The site on this HPt domain-containing protein from Pseudoalteromonas posed a mixed chemical problem. Its helices presented nonpolar side chains among polar and charged ones, so a minibinder had to cover hydrophobic surface without stranding groups that need a partner or water. All structures and binding outcomes here were computed, not measured.

Target sequence: MEDMVIDEDALLGMKSLLGEHFNDTLDFCYNEFDRLNQELKQTINNDNESAIRHAHSLKSNATQFGALSLAEMAKNVEHSLNKGNLDEALTYAALLQTFIDKTKKEIDIWRINS

Starting binder: MKKLSREEFIKAIKEAIESKDKEKVEILLYYFFEYDPDDDDEDGFDEEAFKDQSERYSSEIKKIVKSIQ

Each trial mutated the best binder so far, called the template.

## Trial 1: E60P

In the binder's third helix, E60 hydrogen-bonded to target T25 and lay against F28. With proline there, predicted binding was unchanged, and the template stayed. P60 kept only the F28 contact, suggesting the hydrogen bond was dispensable.

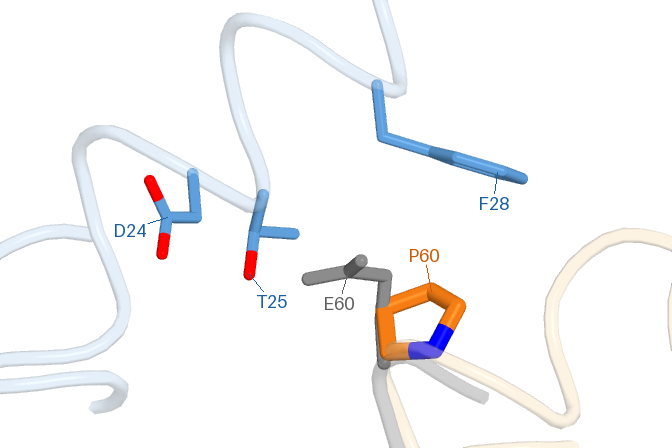
E60P near target D24, T25 and F28, with the old side chain gray, the new one orange and target residues blue. Only one of the repeated predictions is pictured each time, with dashes for its possible hydrogen bonds; a bond that most other predictions lack is treated as absent in the text.

## Trial 2: F32M

Binder F32, in the second helix, touched target M14, L17 and Q64. Methionine made no real difference to predicted affinity and was not kept. It still reached M14 and L17 and preserved the backbone hydrogen bond to Q64, so an aromatic ring seemed unnecessary.

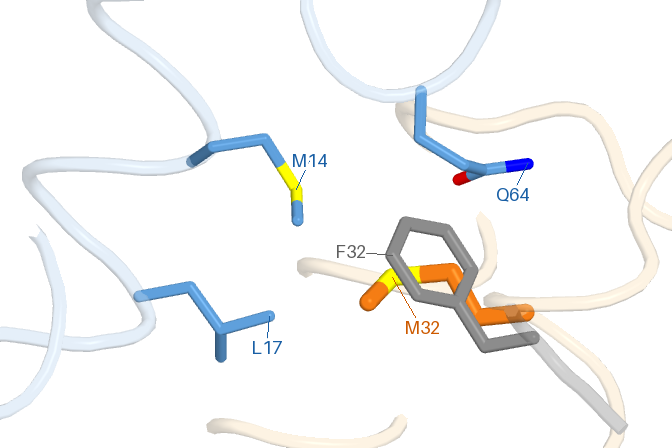
F32M beside target M14, L17 and Q64.

## Trial 3: R6K and K14A

In the first helix, binder R6 hydrogen-bonded to target A10 and Q64, while K14 bonded to S16 and rested on L17. Predicted binding was sharply reduced, and the pair was dropped. The complex could not be modelled reliably. Shortening both side chains may have unmoored this helix, though neither mutation could be blamed individually.

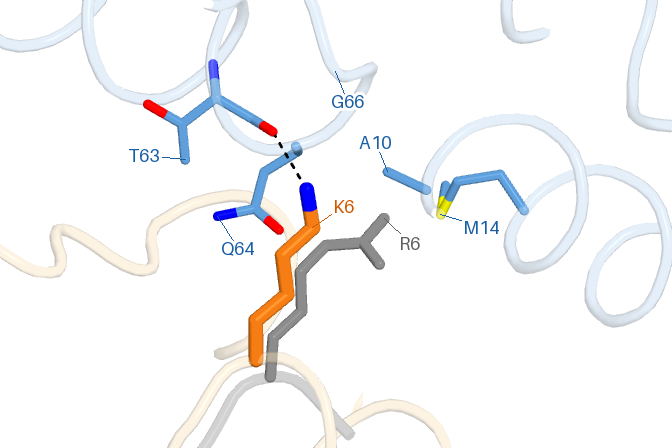
R6K near target A10, M14 and Q64.

## Trial 4: Y35G and R56G

The backbone of binder loop residue Y35 hydrogen-bonded to target S60 and Q64, and third-helix R56 formed salt bridges with target E32 and E39. Predicted affinity was lower, so the template stood. The binding position became uncertain. Lost charge pairing or added flexibility could have been responsible.

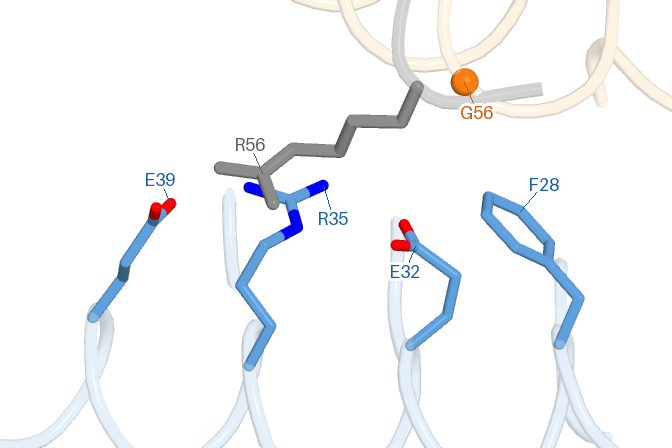
R56G near target E32, R35 and E39.

## Trial 5: Y57W

Binder Y57, in the third helix, met target F28, E32 and N61, hydrogen-bonding to the last. The tryptophan variant was expected to be a stronger binder and became the template. W57 retained F28 and the N61 bond and now reached T25, C29 and F65. Its larger ring probably filled this mostly nonpolar pocket better while still donating a hydrogen bond.

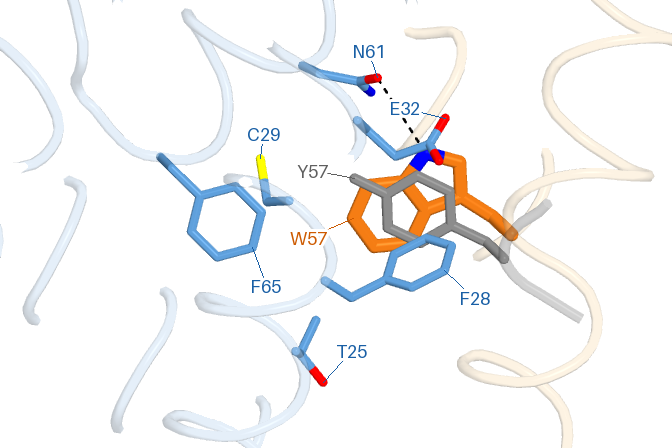
Y57W among target T25, F28, C29, N61 and F65.

## Trial 6: D46L and E60P

Binder loop residue D46 only grazed target R53, while E60 contacted T25 and F28. Predicted binding improved, and both mutations were carried forward. L46 settled against target R53 and H56, P60 stayed on F28, and binder D52 gained a salt bridge to R53. Since E60P alone had been neutral earlier, leucine was the likelier contributor, perhaps by covering the arginine's carbon chain and the histidine ring.

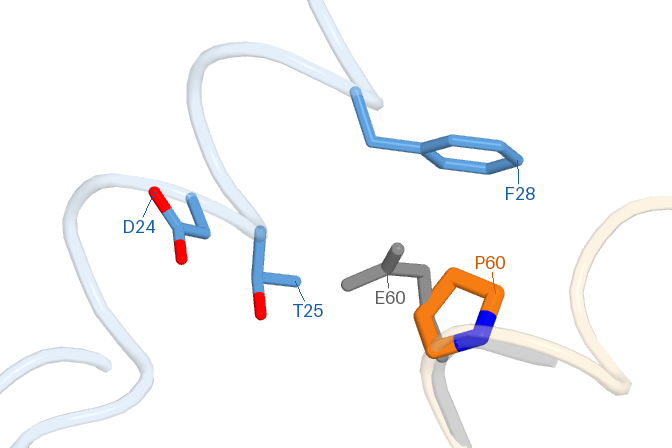
E60P beside target D24, T25 and F28.

## Trial 7: I13T

Binder I13 leaned on target L17 from the first helix. Threonine lowered predicted affinity and was discarded. It still touched L17, but a smaller, hydroxyl-bearing side chain was presumably a poorer partner for leucine.

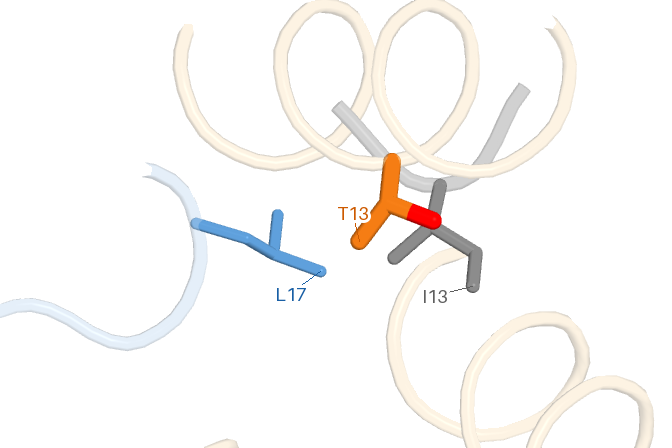
I13T next to target L17.

## Trial 8: F32L

In this template, binder F32 contacted target M14 and Q64. Predicted binding held level with leucine, so phenylalanine stayed. L32 kept only M14, again suggesting that various hydrophobic side chains could serve here.

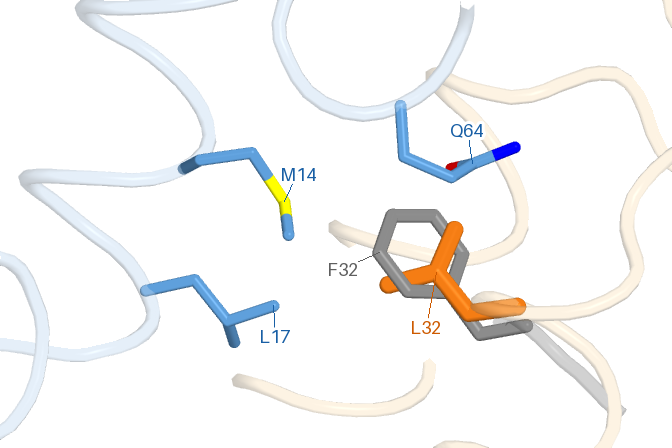
F32L near target M14, L17 and Q64.

## Trial 9: Y35G

Binder Y35 now engaged target Q64 only through a backbone hydrogen bond. Predicted affinity was higher with glycine, making this the template. G35 hardly met target S60 or Q64, but binder F45 gained a backbone bond to target R53, and W57 touched F65. A more flexible loop may have let other residues settle. The result also pointed to R56G as the liability in trial 4, although the templates differed.

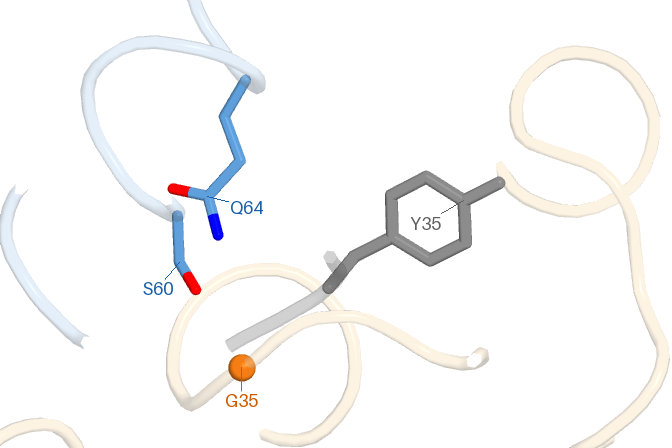
Y35G near target S60 and Q64.

## Trial 10: Q53N

From the third helix, binder Q53 lay against target S57 and hydrogen-bonded to N61. The asparagine variant was expected to be a weaker binder and was set aside. N53 lost the bond and only brushed S57, probably because its amide sat one carbon short.

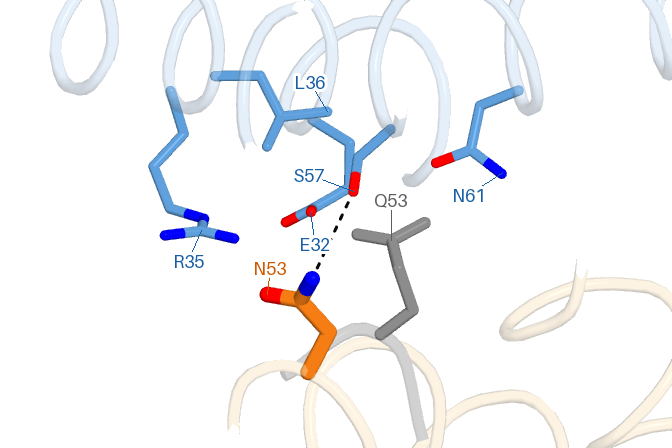
Q53N near target S57 and N61.

## Trial 11: F33H

Binder F33, in the second helix, nestled against target M14 and F65. Histidine reduced predicted binding and was not adopted. H33 left both partners and merely skimmed target N61 and Q64. A smaller, polar ring apparently suited this hydrophobic patch less well.

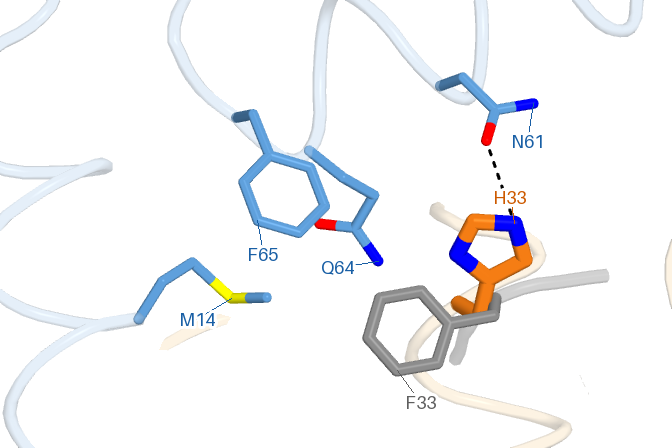
F33H near target M14, N61, Q64 and F65.

## Trial 12: D39G and E48F

Binder loop residue D39 hydrogen-bonded to target H56, and third-helix E48 rested on target R53. Predicted affinity fell, leaving the template in place. G39 made no lasting contact, while F48 still met R53. Losing either the hydrogen bond or the negative charge near arginine could have mattered.

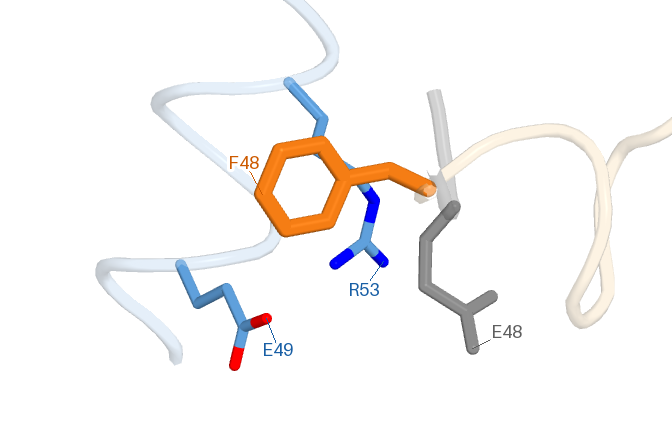
E48F beside target E49 and R53.

## Trial 13: F32L and E34G

Binder F32 touched target M14 and Q64, whereas E34, also in the second helix, had no consistent partner. This variant was expected to be a stronger binder and became the template. L32 preserved the phenylalanine's contacts, and G34 stayed unengaged. In the following loop, binder D43 and G44 gained backbone hydrogen bonds to target K59 and H56, respectively. F32L had been neutral on an earlier template, so glycine may have freed the loop, though E34G was never tested alone.

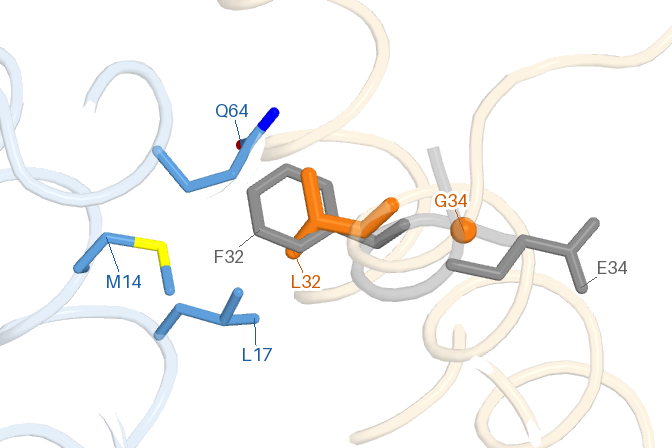
F32L and E34G, with target M14, L17 and Q64.

## Trial 14: E48I

Binder E48 still lay against target R53. With isoleucine, predicted binding was reduced, and glutamate was retained. I48 touched R53 too, but the loop's new backbone bonds disappeared. Together with trial 12, this suggested that an acid suited the position better than a hydrophobic group.

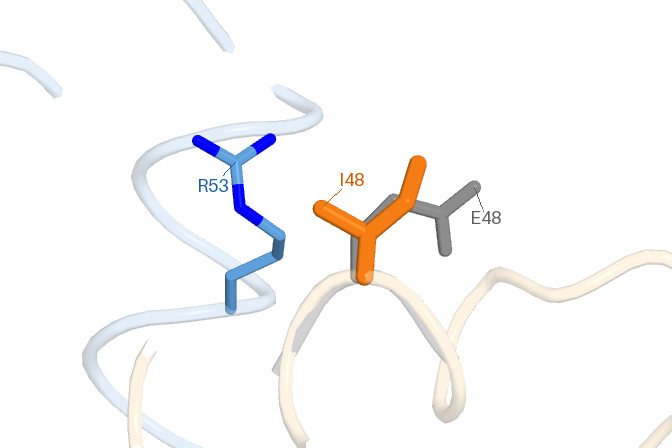
E48I next to target R53.

## Trial 15: Q53H

Binder Q53 again spanned target S57 and N61. Predicted affinity was far lower with histidine, which was rejected. H53 kept the N61 hydrogen bond but, like asparagine, lost the close fit against S57, and the loop's backbone bonds to target K59 and H56 vanished. Glutamine's length and shape therefore seemed to matter beyond hydrogen bonding.

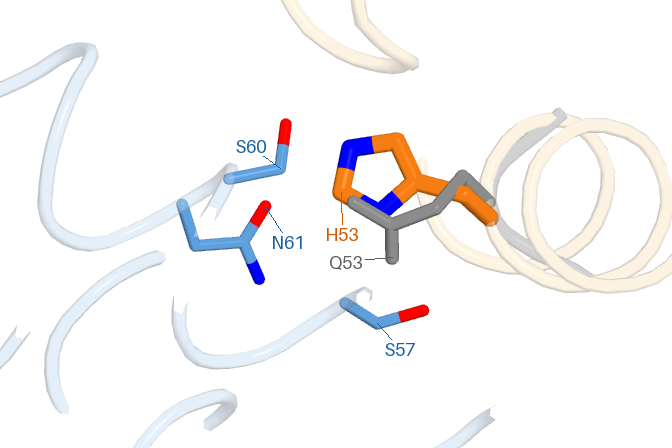
Q53H near target S57, S60 and N61.

## Trial 16: K3G

Binder K3, near the N-terminus, had no regular contact with the target. Glycine left predicted binding essentially unchanged and was not carried forward. G3 was equally detached, consistent with a position outside the interface.

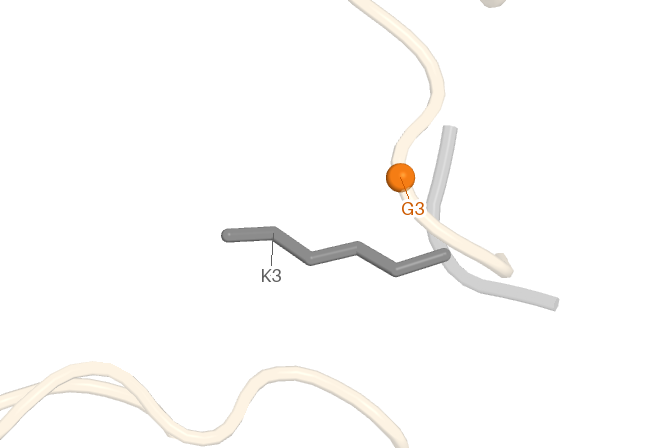
K3G, with no target residue close enough to draw.

## Trial 17: I13T and S59E

Binder I13 contacted target L17, while third-helix S59 had no stable partner. The double mutant was expected to be a weaker binder and was not kept. T13 still met L17, E59 found no partner, and the loop's backbone bonds to target K59 and H56 were lost. I13T alone had been unfavorable earlier and might have sufficed, leaving the effect of S59E unknown.

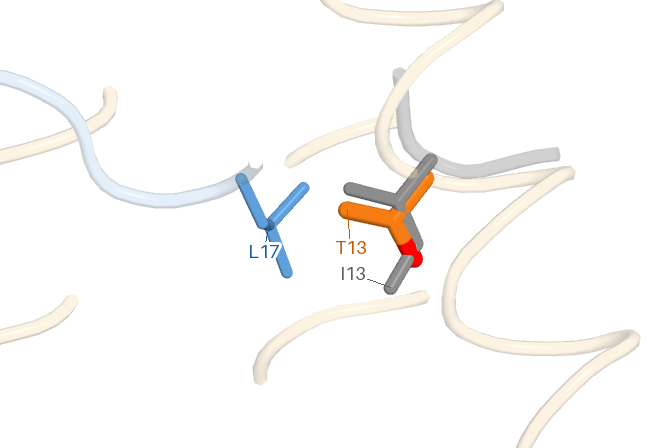
I13T beside target L17.

## What the predictions favor

The best design came from trial 13 and carried F32L, E34G, Y35G, D46L, Y57W and E60P. Its predicted binding was greatly improved over the start, with a confidently modelled interface.

Final binder: MKKLSREEFIKAIKEAIESKDKEKVEILLYYLFGGDPDDDDEDGFLEEAFKDQSERWSSPIKKIVKSIQ

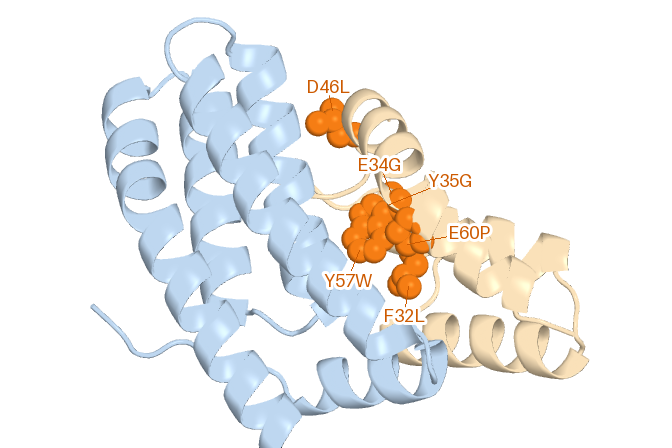
The final complex, with the target pale blue, the binder pale orange and side chains that differ from the start as orange spheres.

The predictions favored hydrophobic cover in several places: binder W57 against target F28, C29 and N61, F33 against M14 and F65, I13 against L17, and probably L46 against R53 and H56. Binder position 32 tolerated phenylalanine, methionine or leucine beside target M14.

Among polar contacts, they favored glutamine at binder position 53 for target S57 and N61, an acid at 48 near target R53, and probably arginine at 56 for target E32. Glycine at binder position 35, and possibly 34, seemed to help the loop settle along the target.

Changes to avoid, by these predictions, were smaller polar residues at binder positions 13 and 33, asparagine or histidine at 53, hydrophobic replacements at 48, and shortening R6 and K14 together.